Substitutions in a nanobody against a DUF86 protein

A lone phenylalanine stood out in this binding site, on a largely helical surface of alanines, leucines and charged residues, with histidines in the loops. The target was a DUF86 domain-containing protein from Promicromonospora, possibly just one domain of it, and the binder was a nanobody of 114 residues.

Target sequence: MTGGVAGSTGGDGAADREKVARYLADLARFGEQARRLVSEGHEAYMAQTFDGERSRGFGEHIVLNIATVAERLPEWFKEQHPDIGWPALKGMRNLIAHVYDGVDDELVWRALEKRVPWMVEELLH

Starting nanobody: QVQLVETGGGLVQPGGSLRLSCTASGFTRPLKLMTWYRQAPGKQRELVAVIIPKYGLTNYTDSVRGRFTISRDNTKNMVYLQMNSLKPEDTAVYYCNVNGRESWGQGTQVTVSS

Predicted starting complex, target first:
Amino acid sequence: MTGGVAGSTGGDGAADREKVARYLADLARFGEQARRLVSEGHEAYMAQTFDGERSRGFGEHIVLNIATVAERLPEWFKEQHPDIGWPALKGMRNLIAHVYDGVDDELVWRALEKRVPWMVEELLH
Amino acid sequence: QVQLVETGGGLVQPGGSLRLSCTASGFTRPLKLMTWYRQAPGKQRELVAVIIPKYGLTNYTDSVRGRFTISRDNTKNMVYLQMNSLKPEDTAVYYCNVNGRESWGQGTQVTVSS
């Protein structure tokens, strides 16, 4: 093995494009999840009940998944869509700050309500 | 609102072929992302194929790569899955999906058996 990196990395352009297809399908699914969650209403999302806790937990899951996709999408694809604000999407993970006291539920809600649907529409339109 | 109708399933022998069709209605815009899923009895629904026309991209789960081809007819809001070299493990109900929505049609049964 002569270093092991050049052959496998340089020859995978088709695999890279296929990964983008899968990531975009995931983003579409996450966007629909966000749309459905938001359709239940802000009051329900913020409720201090078991159902509200489940809703917020799911909302956080959606945000984390989107941030992961934004992190893993290839740079060539992200360069084709500079208006998306990829650093901001990756940074949505910070809304779920495990080191600090609690999650800012209102910021997560606003991301699910506005940022996420807009991003999905922009990418798939 | 959005309605999905899958057709084209049936009983075939191993090695046979089928072409599934999905008609999507209730859309005001062209379909932007289309997928096929399948669900065998007692199992979770799994992704089979994706097509995203805007980018010229497709993806297939490894077990069907090279045997199945996803395509679409932009003028009729139709999505197809050409399934060749069918195997018993392809037996499932097949569902199409559009734009990642969580609404599903009734699906179409594919049975590969001797």
């Amino acid at each position: 093995m002569t270093g092991g990196v050049a052959g496998s990395t340089g020859g995978d352009g088709a695999a890279d494009r296929e990964k983008v297809a899968r990531y975009l399908a995931d983003l579409a699914r996450f966007g629909e999840q966000a749309r459905r969650l938001v359709s239940e209403g802000h009051e329900a999302y913020m409720a201090q009940t078991f159902d509200g806790e489940r809703s917020r937990g799911f909302g956080e899951h959606i945000v984390l998944n989107i941030a992961t996709v934004a992190e893993r999408l290839p740079e060539w694809f992200k360069e084709q869509h500079p208006d998306i604000g990829w650093p901001a999407l990756k940074g949505m993970r910070n809304l779920i700050a495990h080191v600090y006291d609690g999650v800012d539920d209102e910021l997560v809600w606003r991301a699910l309500e506005k940022r996420v649907p807009w991003m999905v529409e922009e990418l798939l339109h | 609102q959005v309605q999905l109708v899958e057709t084209g399933g049936g009983l075939v022998q191993p090695g046979g072929s089928l072409r599934l069709s999905c008609t999507a209605s209730g859309f005001t815009r062209p379909l932007k992302l289309m997928t096929w899923y399948r669900q065998a009895p007692g199992k979770q629904r799994e992704l089979v194929a994706v097509i995203i026309p805007k980018y010229g991209l497709t993806n297939y789960t490894d077990s069907v790569r090279g045997r199945f081809t996803i395509s679409r007819d932009n003028t009729k809001n139709m999505v197809y899955l050409q399934m060749n070299s069918l195997k018993p493990e392809d037996t499932a109900v097949y569902y199409c999906n559009v734009n990642g929505r969580e609404s599903w049609g009734q699906g179409t049964q594919v049975t590969v058996s001797s």

Every structure and binding outcome here was computed, and none was measured. Numbering runs sequentially along each chain and follows no antibody scheme. A script chose the substitutions, all in the nanobody, and each trial was compared with the parent, meaning the best design up to that point.

Trial 1. We began in CDR1 with p.Leu33Lys, replacing a leucine that rested against the target's Ala25 and Leu124. The calculation strongly disfavored it. The variant could not be placed reliably on the target, so there were no new contacts to read. Probably a long, charged side chain was a poor match for two nonpolar neighbors that could not compensate for burying it.

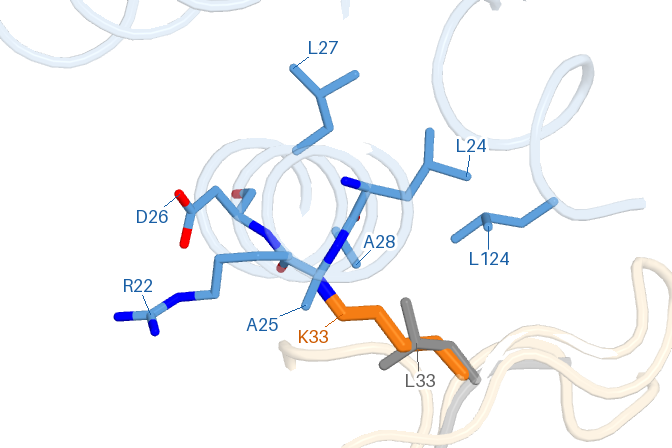
The p.Leu33Lys variant is laid onto the parent's pose near target Ala25, Ala28 and Leu124, with the old side chain gray, the new one orange and target residues blue. The close-ups each come from a single predicted structure, whose polar contacts are dashed; the text follows the consensus of the predictions, so the two can differ.

Trial 2. Next came p.Tyr55Trp in CDR2. The tyrosine lay against target Leu24, Phe77 and His81 and made hydrogen bonds to His81 and the backbone of Leu123, while its own backbone bonded to target Arg17. The variant was much less likely to bind, by the model, and no dependable pose emerged. Tryptophan is larger and lacks the hydroxyl, so both shape and hydrogen bonding may have suffered.

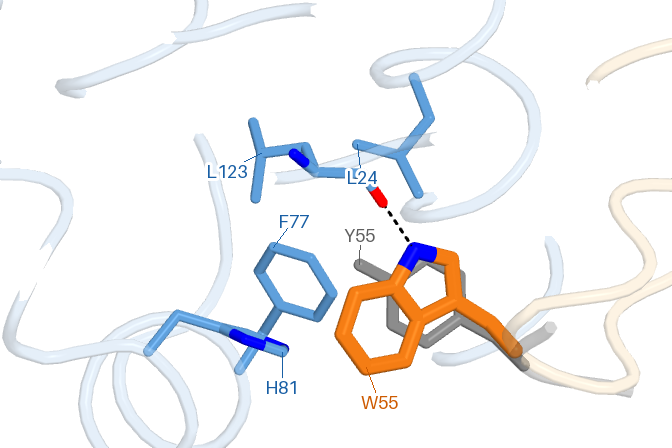
The p.Tyr55Trp substitution is shown with target Leu24, Phe77, His81 and Leu123.

Trial 3. With p.Leu33Val, the side chain facing target Ala25 and Leu124 became one carbon smaller. Predicted binding was greatly improved, and this design became the parent. Valine kept both contacts and added target Ala28. Elsewhere, nanobody Asn59 reached target Arg22, and nanobody Arg101 formed a salt bridge with target Glu32. A compact nonpolar residue may have let the nanobody settle closer to the alanines of this helix.

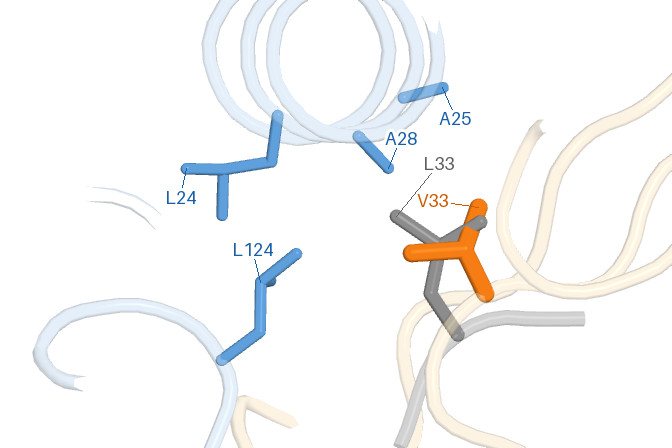
The p.Leu33Val substitution is shown beside target Leu24, Ala25, Ala28 and Leu124.

Trial 4. On the Val33 parent, p.Tyr55Val replaced the ring that met target Leu24, Phe77 and His81 and bonded to His81 and Leu123. It was predicted to impair binding severely, and the model found no trustworthy arrangement of the complex. Valine was presumably too short to span this pocket, and its side chain could make no hydrogen bonds.

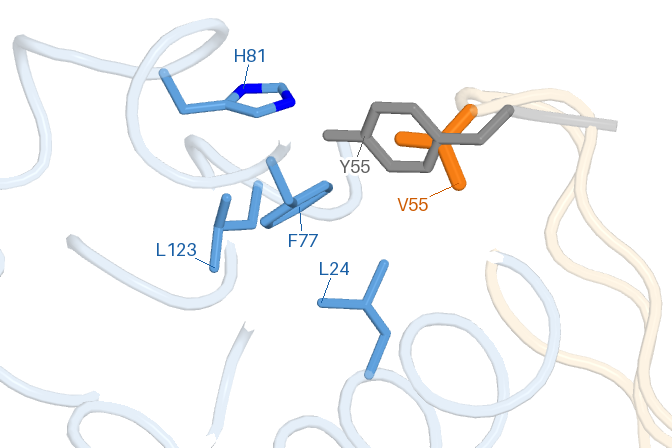
Target Leu24, Phe77, His81 and Leu123 surround the site of p.Tyr55Val.

Trial 5. The substitution p.Tyr55Leu put a longer aliphatic residue in place of the same tyrosine, with its ring contacts and hydrogen bonds. This variant was predicted to bind far more weakly. Leucine made only a backbone hydrogen bond to target Arg17. Its neighbor, nanobody Lys54, gave up bonds to the backbone of target Glu122 and Leu123 and took one to that of His125. Greasiness alone seemed insufficient, and the ring may also have helped hold the loop in position.

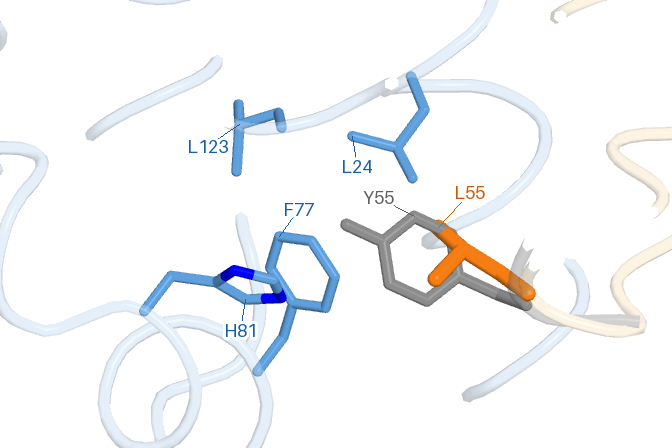
The p.Tyr55Leu substitution is drawn with target Leu24, Phe77, His81 and Leu123.

Trial 6. Then p.Tyr55Trp returned, now with Val33 present, again replacing the tyrosine set among target Leu24, Phe77 and His81. It was heavily disfavored by the calculation, although this time there was a pose to inspect. Tryptophan touched all three residues and bonded to the backbone of target Leu123. However, the hydrogen bond to His81 was gone, as was the bond from nanobody Lys54 to Leu123. The larger ring apparently fitted at the expense of the surrounding polar contacts.

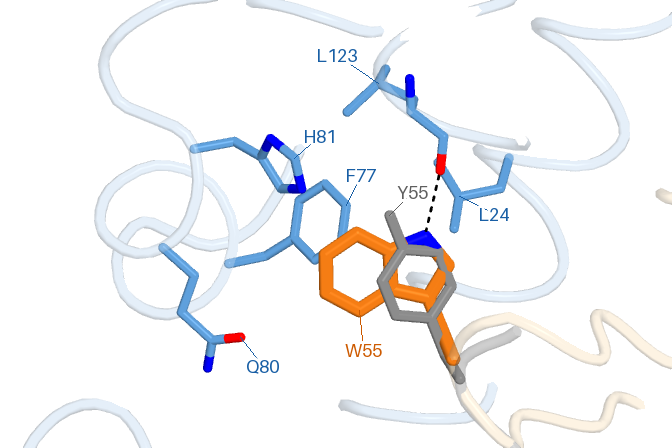
The p.Tyr55Trp substitution appears among target Leu24, Phe77, Gln80, His81 and Leu123.

Trial 7. With p.Tyr55Phe, only the hydroxyl was removed from the residue that bonded to target His81 and Leu123. Predicted binding was reduced, though less drastically than with the earlier replacements here. Phenylalanine nestled against target Leu24, Phe77, His81 and Leu123 but made neither hydrogen bond, and nanobody Lys54 lost its bond to target Glu122. The comparison suggested that the six-membered ring supplied much of the fit and the hydroxyl added to it.

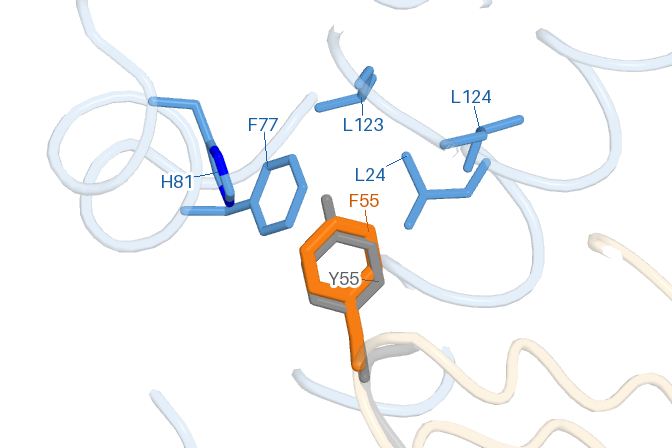
The p.Tyr55Phe substitution is shown with target Leu24, Phe77, His81, Leu123 and Leu124.

Trial 8. Back in CDR1, p.Lys32Tyr changed a lysine that lay along target Leu124 and His125 and hydrogen-bonded to the histidine. The variant was predicted to bind more tightly and became the parent. Tyrosine stayed against both residues without that hydrogen bond. An uncharged side chain with a broad nonpolar surface probably covered this patch better than a flexible, charged one.

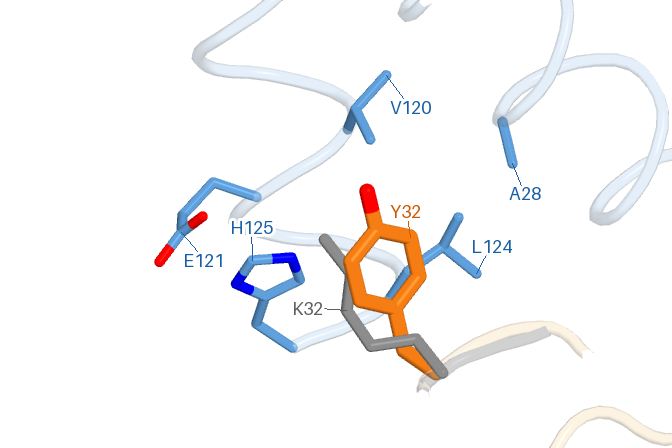
The p.Lys32Tyr substitution is shown near target Val120, Glu121, Leu124 and His125.

Trial 9. In CDR3, p.Arg101Gly removed an arginine that formed a salt bridge with target Glu32 but also sat near the like charge of target Arg35. Predicted binding was essentially unchanged, so the parent stayed. Glycine only grazed Glu32. Nanobody Glu102 gained a salt bridge with target Arg36, while nanobody Lys54 lost its bond to target Leu123. The lost attraction may have been offset by the relieved repulsion and the new charge pair.

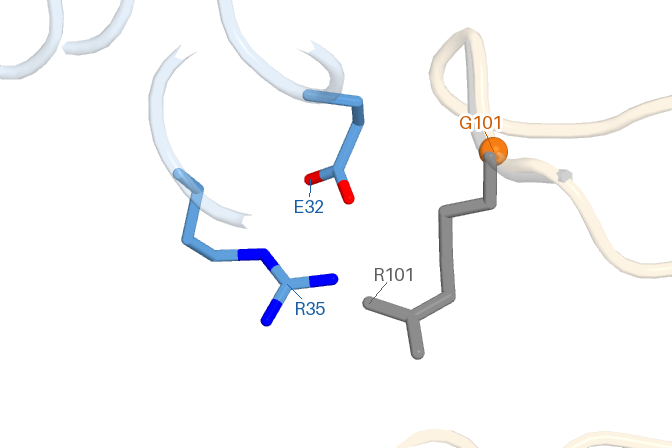
The p.Arg101Gly substitution is drawn opposite target Glu32 and Arg35.

Trial 10. Three substitutions came together in p.Arg29Asn/p.Tyr55Leu/p.Gly100Asp. Arg29 of the nanobody had a salt bridge to target Glu121 and a hydrogen bond to His125, Tyr55 occupied its usual pocket, and Gly100 brushed target Ala28, Arg29 and Glu32. By the model, the variant was far less likely to bind, and it had no reliable pose. Leu55 had been very costly alone and could have been enough here, leaving the other two substitutions unjudged.

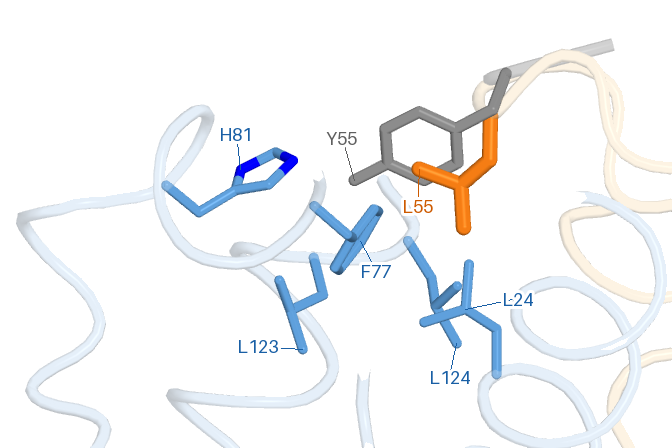
The p.Tyr55Leu substitution is shown near target Leu24, Phe77, His81 and Leu123, with the variant laid onto the parent's pose.

Trial 11. The substitution p.Glu102Asp shortened a CDR3 acid that leaned against target Arg36. The calculation had no real preference between variant and parent, and the parent was kept. Aspartate formed a salt bridge with Arg36. Such pairs may add little at the edge of an interface, where water competes for both charges.

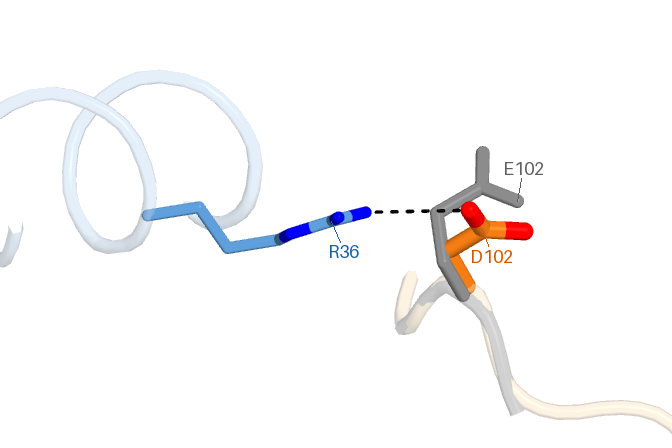
The p.Glu102Asp substitution is shown with target Arg36.

Trial 12. Next was p.Pro53Leu/p.Arg101Gly/p.Glu102Asp. Pro53 in CDR2 had no stable contact with the target, Arg101 paired with target Glu32 near Arg35, and Glu102 touched target Arg36. The combination was favored by the calculation and became the parent. Leu53 likewise made no lasting contact, Gly101 skimmed Glu32, and Asp102 paired with Arg36. Nanobody Arg29 switched its salt bridge from target Glu121 to Glu32, coming up against the like-charged Arg35. Nanobody Val33 lost target Leu124, and Val50 lost target Ala25. These contacts did not readily explain the gain. Both CDR3 substitutions had been neutral alone, so a change in loop shape from Leu53 or a joint effect was plausible, but Leu53 was never tested by itself.

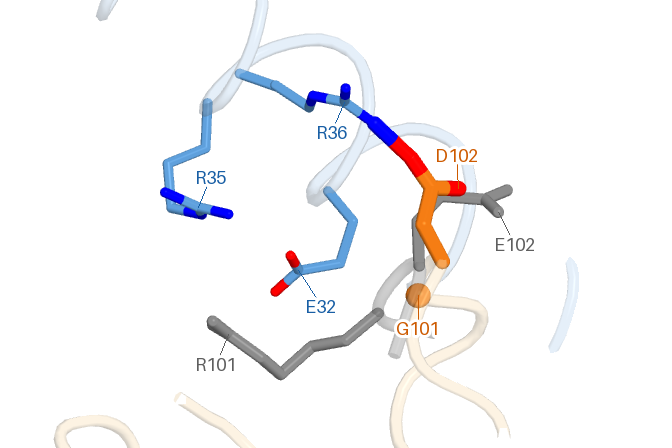
The p.Arg101Gly/p.Glu102Asp substitutions are shown with target Glu32, Arg35 and Arg36.

Trial 13. In p.Pro30Leu/p.Ile52Leu/p.Tyr55Asn, the outgoing proline touched target His125, the isoleucine covered target Ala21, Leu24 and Ala25, and the tyrosine filled the pocket at Phe77 and His81. Predicted binding was sharply reduced. Leu30 retained His125, and Leu52 kept the isoleucine's partners and added target Leu124, but Asn55 held no consistent contact. Nanobody Tyr32 lost target His125 and a hydrogen bond it had acquired to Glu121, while gaining Ala28, and nanobody Asn59 touched target Arg22. The vacated pocket was the likeliest cause, although the three effects could not be separated.

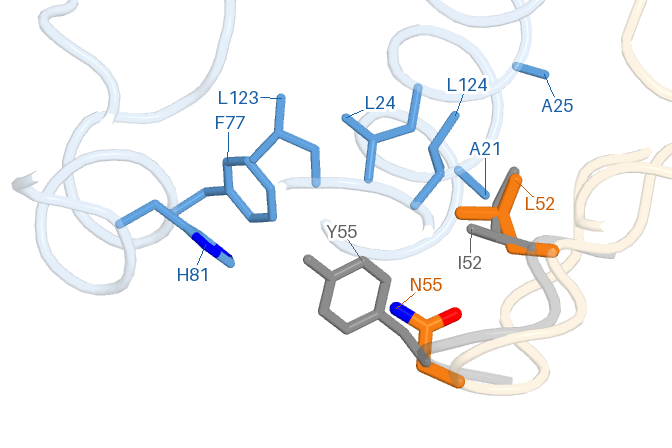
The p.Ile52Leu/p.Tyr55Asn substitutions are drawn with target Ala21, Leu24, Ala25, Phe77 and His81.

Trial 14. With p.Val33Ile, one carbon was added to the valine facing target Ala25 and Ala28. This was predicted to impair binding. Isoleucine kept both alanines and also reached target Leu124, so an extra contact did not mean a better design. As with the original leucine, the added bulk may have held the nanobody slightly off the helix.

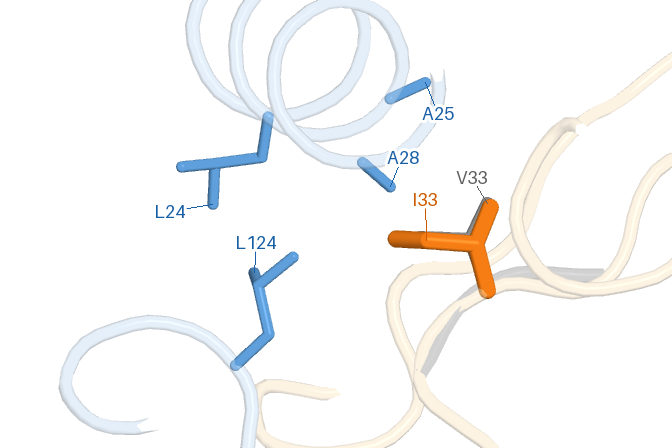
The p.Val33Ile substitution is shown beside target Leu24, Ala25, Ala28 and Leu124.

Trial 15. The substitution p.Ile52Phe placed a ring where isoleucine met target Ala21, Leu24 and Ala25. The model judged the variant much less likely to bind and could not position it with any certainty. A rigid aromatic side chain was probably too large for this close approach to the helix.

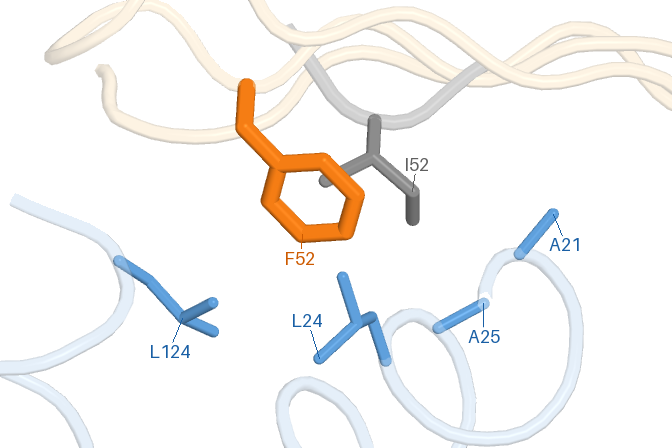
Target Ala21, Leu24, Ala25 and Leu124 are drawn around p.Ile52Phe.

Trial 16. In p.Tyr32Ile, the outgoing tyrosine now lay over target Val120, Leu124 and His125 and hydrogen-bonded to Glu121. Predicted binding was about the same, and tyrosine was retained. Isoleucine touched only Leu124 and His125, and nanobody Lys54 lost its contact with His125. Nonpolar coverage of those two residues therefore seemed to matter more than the ring or its hydrogen bond.

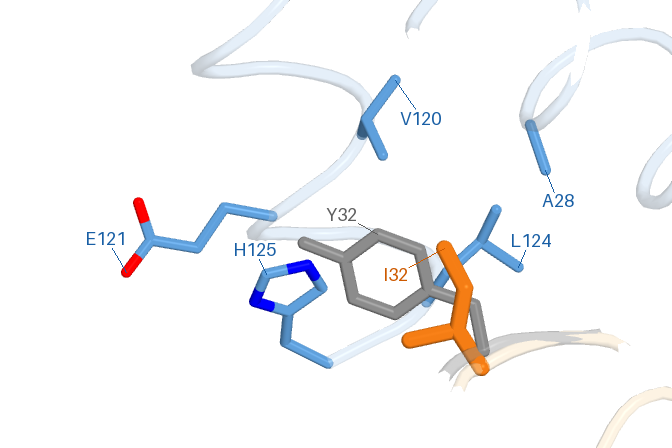
The p.Tyr32Ile substitution is shown near target Val120, Glu121, Leu124 and His125.

The best design overall came from trial 12 and carried p.Lys32Tyr/p.Leu33Val/p.Pro53Leu/p.Arg101Gly/p.Glu102Asp. It was predicted to bind far more tightly than the starting nanobody, and its interface was modelled with confidence.

Final nanobody: QVQLVETGGGLVQPGGSLRLSCTASGFTRPLYVMTWYRQAPGKQRELVAVIILKYGLTNYTDSVRGRFTISRDNTKNMVYLQMNSLKPEDTAVYYCNVNGGDSWGQGTQVTVSS

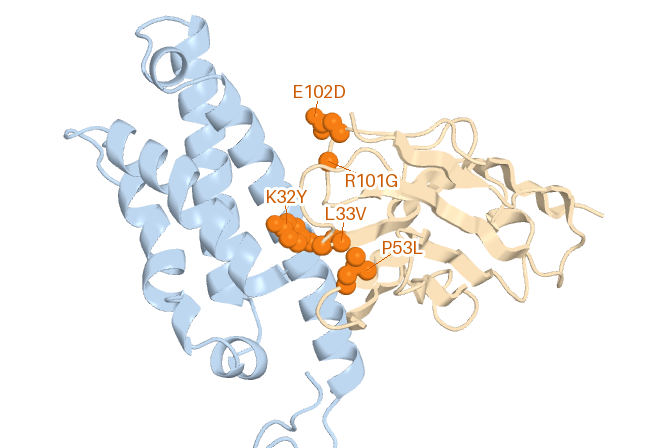
The whole final complex is shown with the target pale blue, the nanobody pale orange and the side chains that differ from the start as orange spheres.

For this target, the predictions favored above all a tyrosine at nanobody position 55, with its ring against target Leu24, Phe77 and His81 and hydrogen bonds to His81 and the backbone of Leu123. They favored a small nonpolar valine at 33 over target Ala25 and Ala28, and an uncharged, hydrophobic residue at 32, either tyrosine or isoleucine, over target Leu124 and His125. Isoleucine suited position 52, against target Ala21, Leu24 and Ala25. Nanobody Lys54, Leu57, Asn59 and Arg65 also contributed contacts but were never varied. CDR3 positions 101 and 102 were tolerant, and Gly101 and Asp102 were favored only in company with Leu53. The calculations argued against replacing Tyr55, adding charge or bulk at 33, or putting a large ring at 52.